# Substitutions in a minibinder against glutaredoxin 2

The target was glutaredoxin 2 from Micrococcales.

Target sequence: MMITVLTQESCPSCVNAKNTLAQLSDEYPLDVVEVPLASAEGRELANRVGIVFAPGILIDGELFSYGRLSEKKLRRHLSSLEWPATTVPTRKY

Starting minibinder sequence: GPYYKSAADQIRAFIKEAEKRGQKEIAEALKEALEIVEKYVDKKLDKELSEELNSSYAIFADLVFNSPQGLELARNFVLAIANFFND

All structures and outcomes described here were computed, and none was measured in an experiment.

## The surface around target Val52 and Phe53

The first variant changed binder leucine 73 to methionine and phenylalanine 77 to leucine, and predicted affinity was lower than for the starting design. Both residues sat on helix 4, where Leu73 had rested against target Gly50 and Val52, and Phe77 against Val52 and Phe53. The variant could not be placed reliably on the target. Losing the aromatic ring may have weakened this nonpolar patch, but neither substitution was tested alone. The starting design remained the incumbent.

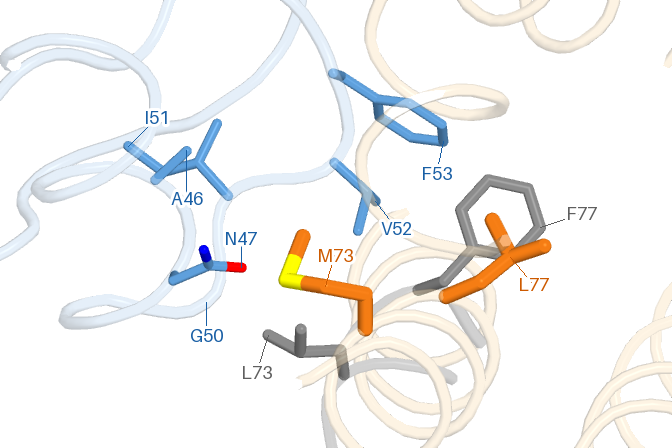
Leucine 73 to methionine and phenylalanine 77 to leucine near target Gly50, Val52 and Phe53, with old side chains gray, new ones orange and target residues blue. Each close-up shows one of several predicted models, with close polar atoms joined by dashes; some don't hold up in repeat predictions, and the text doesn't count them.

On binder helix 3, changing phenylalanine 60 to valine together with valine 64 to phenylalanine was predicted to be damaging. Phe60 had lain against target Val52, which Val64 only grazed. With the ring moved one helical turn along, no dependable binding geometry emerged, and the pair was dropped.

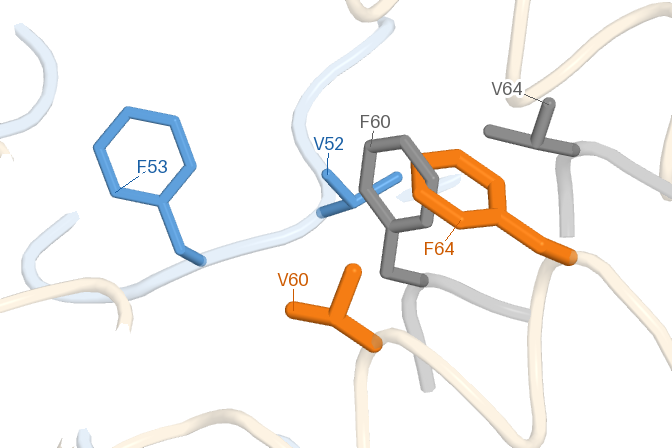
Phenylalanine 60 to valine and valine 64 to phenylalanine, beside target Val52 and Phe53.

Binder phenylalanine 60 to glutamine was predicted to be tolerated. Glutamine kept the contact with target Val52, while binder Leu53 gained one with target Phe53 and binder Asn76 with target Gly50. An aromatic ring was apparently not essential here, but with no clear gain the incumbent kept Phe60.

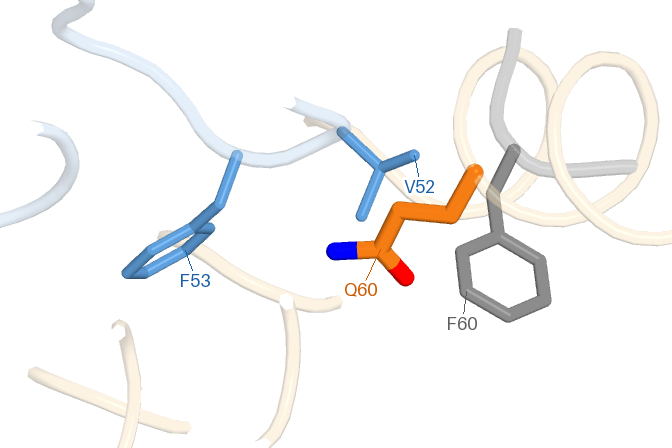
Phenylalanine 60 to glutamine, with target Val52 and Phe53.

## The target loops at Cys11 and Gly50

The next variant combined binder glutamate 52 to glutamine with leucine 73 to tryptophan, and its predicted affinity was higher. On helix 3, Glu52 had hydrogen-bonded to target Ser13. Gln52 instead touched target Cys11 and bonded to the backbone of Ala54, keeping its own backbone bond to target Gln8. An amide can donate hydrogen bonds as well as accept them, which may suit exposed backbone better than a carboxylate does.

On helix 4, Trp73 lay against target Val49 and Gly50, where leucine had met Gly50 and Val52, and binder Ile81 gained contact with target Phe53. The benefit could not be assigned to either substitution, and both entered the new incumbent.

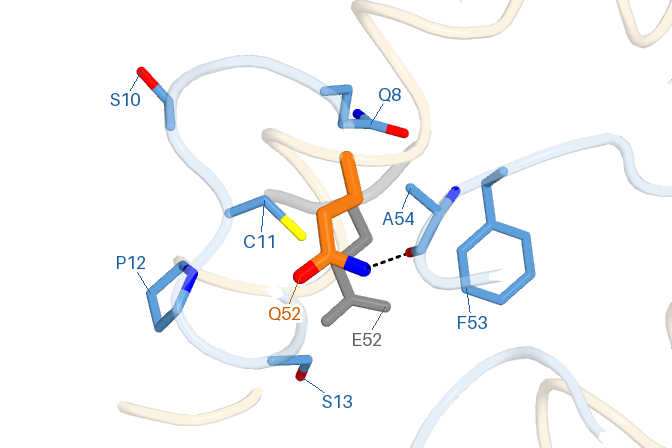
Glutamate 52 to glutamine, among target Gln8, Cys11, Ser13 and Ala54.

Replacing binder leucine 63 with methionine, late in helix 3, was predicted to be advantageous. Leucine had contacted target Ala46, Asn47 and Val52. Methionine retained these and added Gly50 and Ile51, suggesting that its longer, flexible chain fitted better where the target helix gives way to a loop. Binder Gln52 also gained contact with target Ser13 and a hydrogen bond to the Gly67 backbone, while the backbone bond to target Gln8 passed from binder Gln52 to Ser55. Met63 was carried forward.

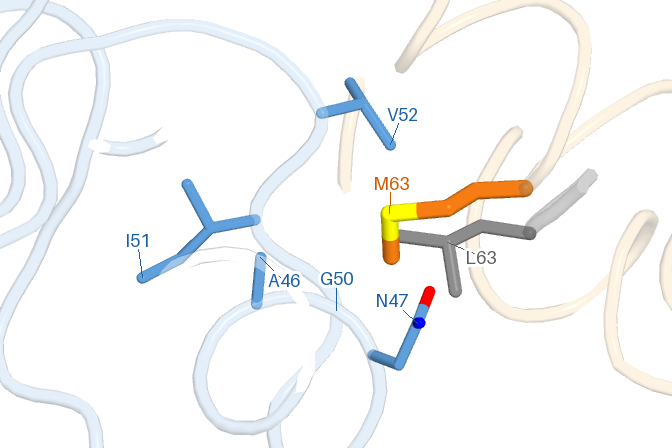
Leucine 63 to methionine, with target Ala46, Asn47, Gly50, Ile51 and Val52.

## Helix 3 near target Arg43, and outlying helix 1

Predicted affinity was lower when binder isoleucine 59 was changed to methionine. Isoleucine had nestled against target Leu37, Arg43 and Val52, and methionine lost Arg43. Binder Ser55 also lost its hydrogen bond to the target Glu9 backbone. The stiffer, branched isoleucine probably matched this space better, and it stayed.

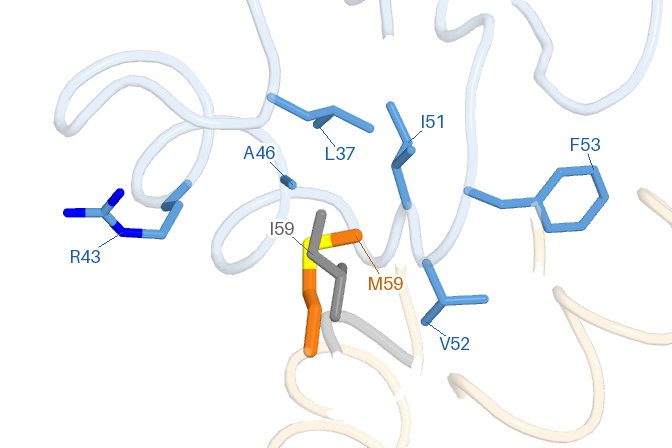
Isoleucine 59 to methionine, near target Leu37, Arg43 and Val52.

Binder glutamine 10 to valine left predicted affinity about the same. Neither side chain at this helix 1 position made a lasting contact with the target, consistent with the neutral result. The incumbent was unchanged.

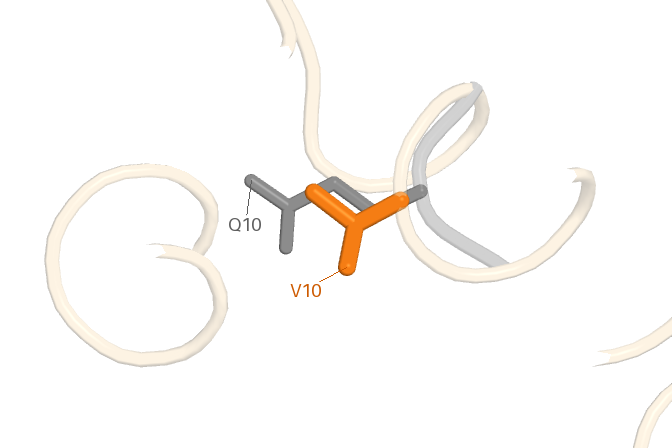
Glutamine 10 to valine, with no target residue near enough to draw.

With binder isoleucine 59 changed to arginine, predicted affinity was far lower, and the modelled complex became uncertain. A long, positively charged side chain may have been unwelcome between target Leu37 and Val52 and beside the like charge of Arg43. Taken with the methionine result, this suggested a preference for a compact nonpolar residue. Ile59 was retained.

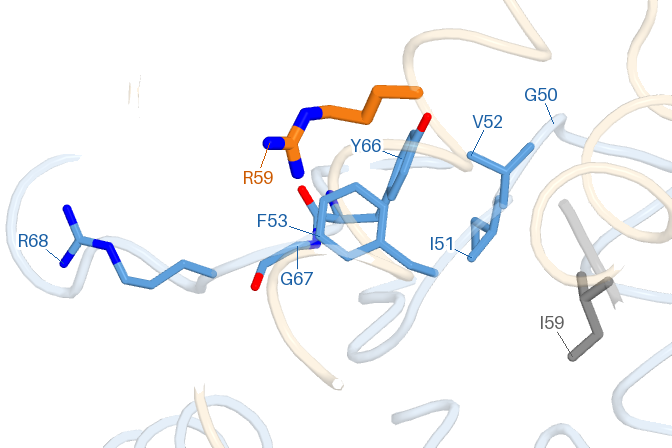
Isoleucine 59 to arginine, with the variant overlaid on the earlier design's pose and target Val52, Phe53, Tyr66 and Arg68 drawn.

## Helix 3 opposite target Pro12

Binder glutamate 48 to methionine was predicted to be advantageous. Glu48 had formed a salt bridge with target Arg68 in the starting design, but in the incumbent it only leaned on target Pro12. Methionine touched the same residue, so the contacts alone did not explain the gain. Plausibly, an uncharged, greasy chain was a better partner for the nonpolar proline ring. This variant became the incumbent.

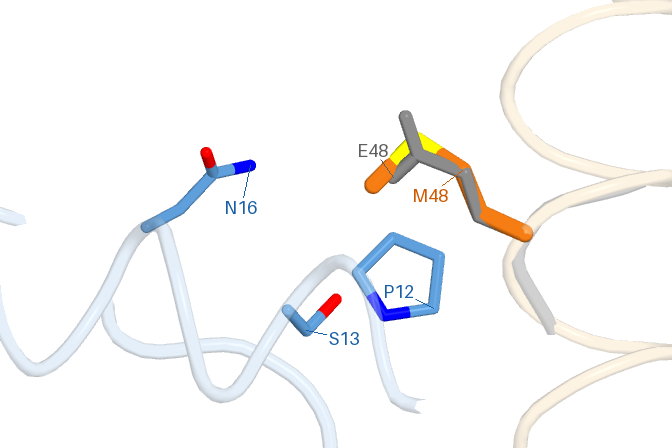
Glutamate 48 to methionine, facing target Pro12, Ser13 and Asn16.

Changing binder methionine 48 to histidine along with serine 55 to leucine gave far lower predicted affinity. His48 no longer held target Pro12 or any other steady partner. Ser55 had made hydrogen bonds to target Gln8 and Glu9, whereas Leu55 lay against target Phe53. Binder Glu51 also left target Pro12, and binder Gln52 left target Cys11, suggesting that the helix had shifted. The share due to each substitution was unclear, and neither was kept.

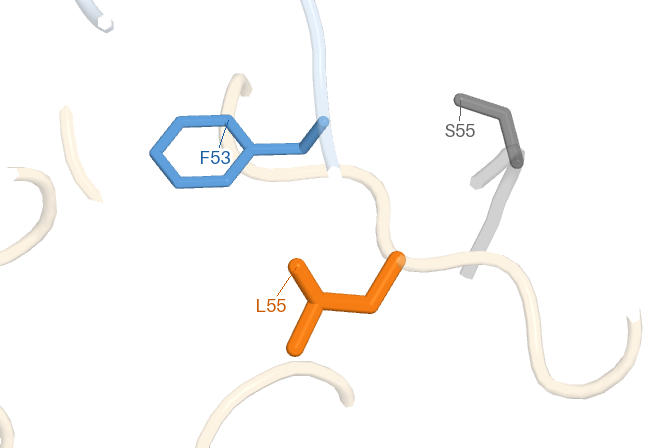
Serine 55 to leucine beside target Phe53, with the old binder overlaid on the new pose.

A single substitution, binder methionine 48 to serine, was predicted to be severely damaging. Serine still reached target Pro12, but its small polar side chain presumably covered much less of the ring. Among other rearrangements, binder Gln52 lost its close fit against target Ser13, and binder Phe84 lost target Gly67. Met48 stayed.

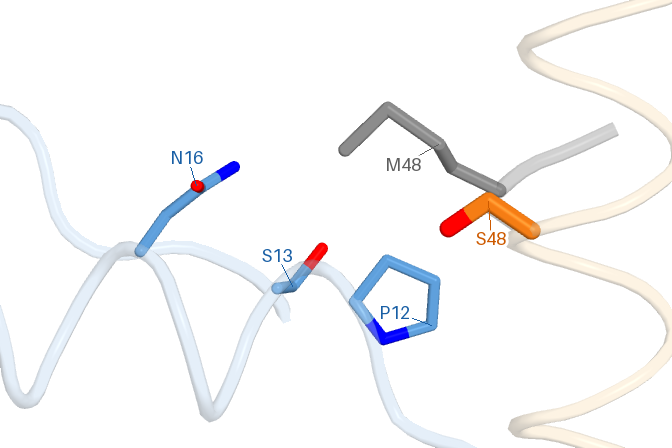
Methionine 48 to serine, with target Pro12, Ser13 and Asn16.

## Helix 3 opposite target Asn47

Binder aspartate 62 to leucine was predicted to be tolerated. The starting design's salt bridge from Asp62 to target Arg43 was no longer a steady feature of the incumbent, and leucine found no persistent partner either. The substitution was not adopted.

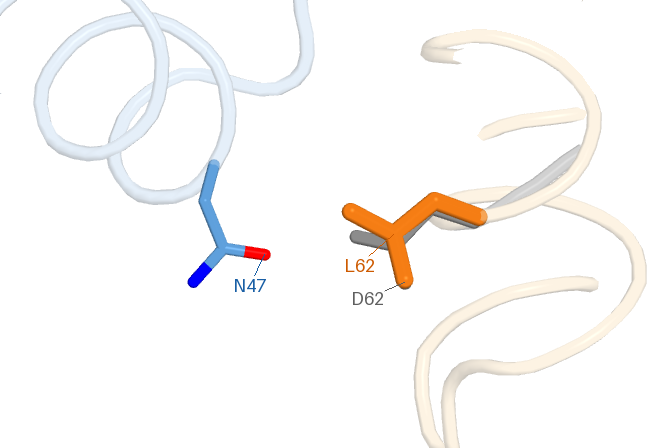
Aspartate 62 to leucine, near target Asn47.

For binder methionine 63 to tyrosine, predicted affinity was much lower. Tyrosine kept target Ala46, Asn47 and Val52 and added a hydrogen bond to the Arg43 backbone, but it gave up Gly50 and Ile51, the same contacts that leucine had lacked. Binder Phe77 also lost its backbone bond to target Tyr66. The rigid ring probably could not follow the loop as methionine did, and the incumbent stood.

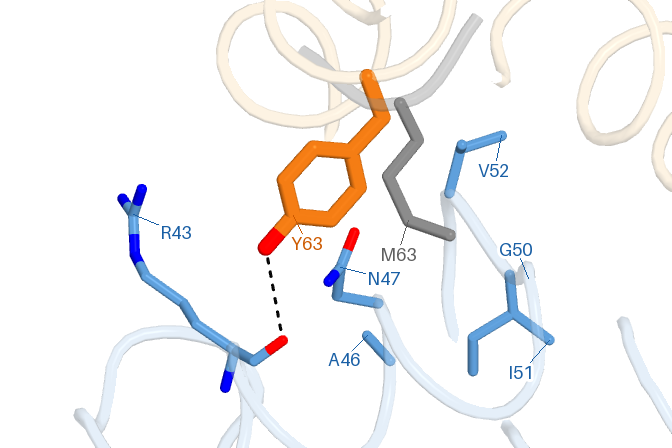
Methionine 63 to tyrosine, among target Arg43, Asn47, Gly50, Ile51 and Val52.

## Side chains facing target Phe53, Pro12 and Val52

The change of binder leucine 53 to glutamate, on helix 3, was predicted to be strongly damaging. Leucine had pressed against target Phe53, and the variant yielded no trustworthy arrangement of the two proteins. Burying a carboxylate against an aromatic ring would be expected to cost hydration with little in return. Leu53 was kept.

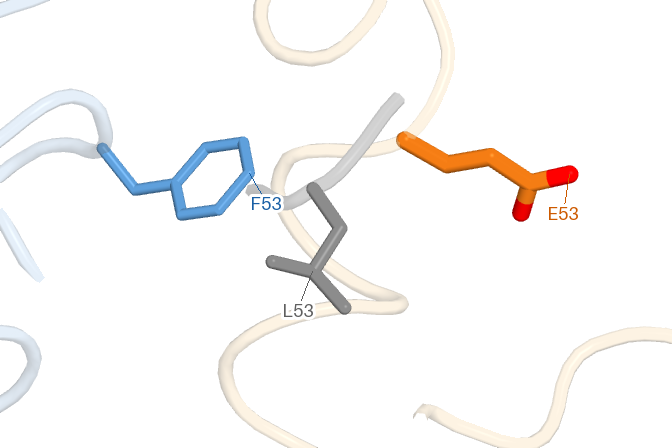
Leucine 53 to glutamate, next to target Phe53.

On helix 4, binder alanine 80 to glutamine made predicted affinity far lower. The alanine had sat against target Phe53 and Tyr66. No reliable complex was obtained with glutamine, so crowding by the larger, polar side chain was only an inference. The incumbent kept Ala80.

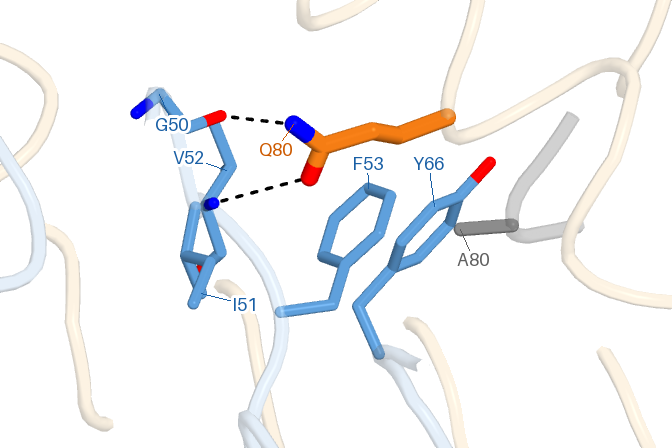
Alanine 80 to glutamine, with target Val52, Phe53 and Tyr66.

When binder methionine 48 was changed to lysine, predicted affinity was much lower. Lysine still touched target Pro12, but binder Gln52 lost its hydrogen bond to the target Ser13 backbone, and binder Phe84 lost target Gly67. Lysine is long and flexible too, so length alone seemed insufficient. Glutamate, serine and lysine all trailed methionine, pointing to its nonpolar character, and Met48 remained.

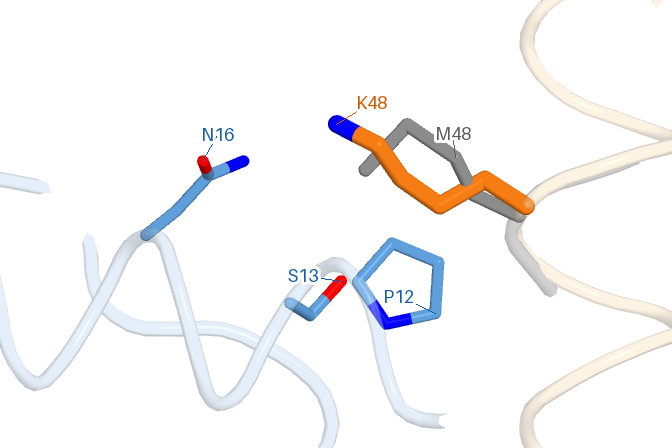
Methionine 48 to lysine, opposite target Pro12, Ser13 and Asn16.

Binder phenylalanine 60 to leucine was predicted to be highly damaging. Phenylalanine had contacted target Val52, while the leucine variant had no convincing placement and was dropped. Since glutamine had been tolerated here, though in an earlier incumbent, hydrophobicity alone could not explain the result. Reach or shape may have mattered more, which would also fit the paired variant containing valine.

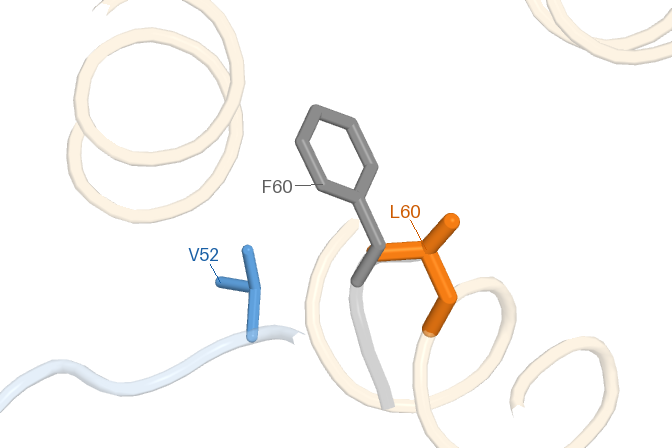
Phenylalanine 60 to leucine, beside target Val52.

## The whole interface

The best design carried glutamate 48 to methionine, glutamate 52 to glutamine, leucine 63 to methionine and leucine 73 to tryptophan. Its predicted affinity was far higher than that of the starting design, and its interface was modelled with confidence.

Final sequence: GPYYKSAADQIRAFIKEAEKRGQKEIAEALKEALEIVEKYVDKKLDKMLSEQLNSSYAIFADMVFNSPQGLEWARNFVLAIANFFND

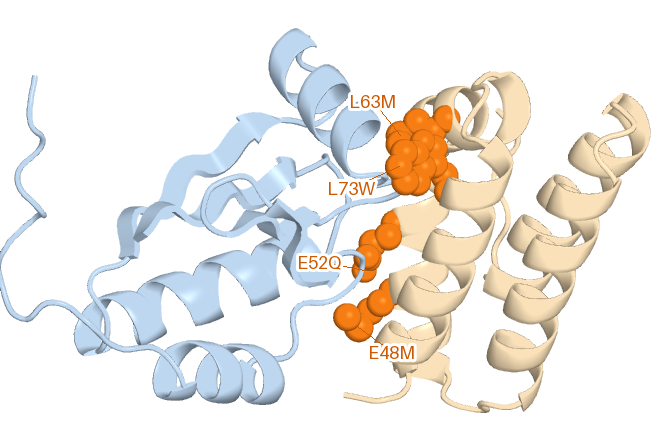
The final complex, with the target pale blue, the binder pale orange and side chains that differ from the start as orange spheres.

The predictions favored a largely nonpolar face over target Val52 and Phe53, supplied by binder Leu49, Leu53, Ile59, Phe60, Phe77, Ala80 and Ile81. Shape appeared to matter within it: a compact branched residue at 59, a small one at 80, and phenylalanine or possibly glutamine at 60. On either side, they favored flexible, nonpolar methionine, at 48 against target Pro12 and at 63 against the Gly50 loop.

The favored polar contacts ran largely from binder Gln52, Ser55 and Ser56 to the target backbone, although Gln52 was only tested together with Trp73. Binder Phe84 and Asp87 met target Arg68 but were never varied, and positions 10 and 62 were indifferent to the changes tried. The predictions argued against charge at binder positions 48, 53 and 59, serine at 48, methionine at 59, leucine at 60, tyrosine at 63 and glutamine at 80.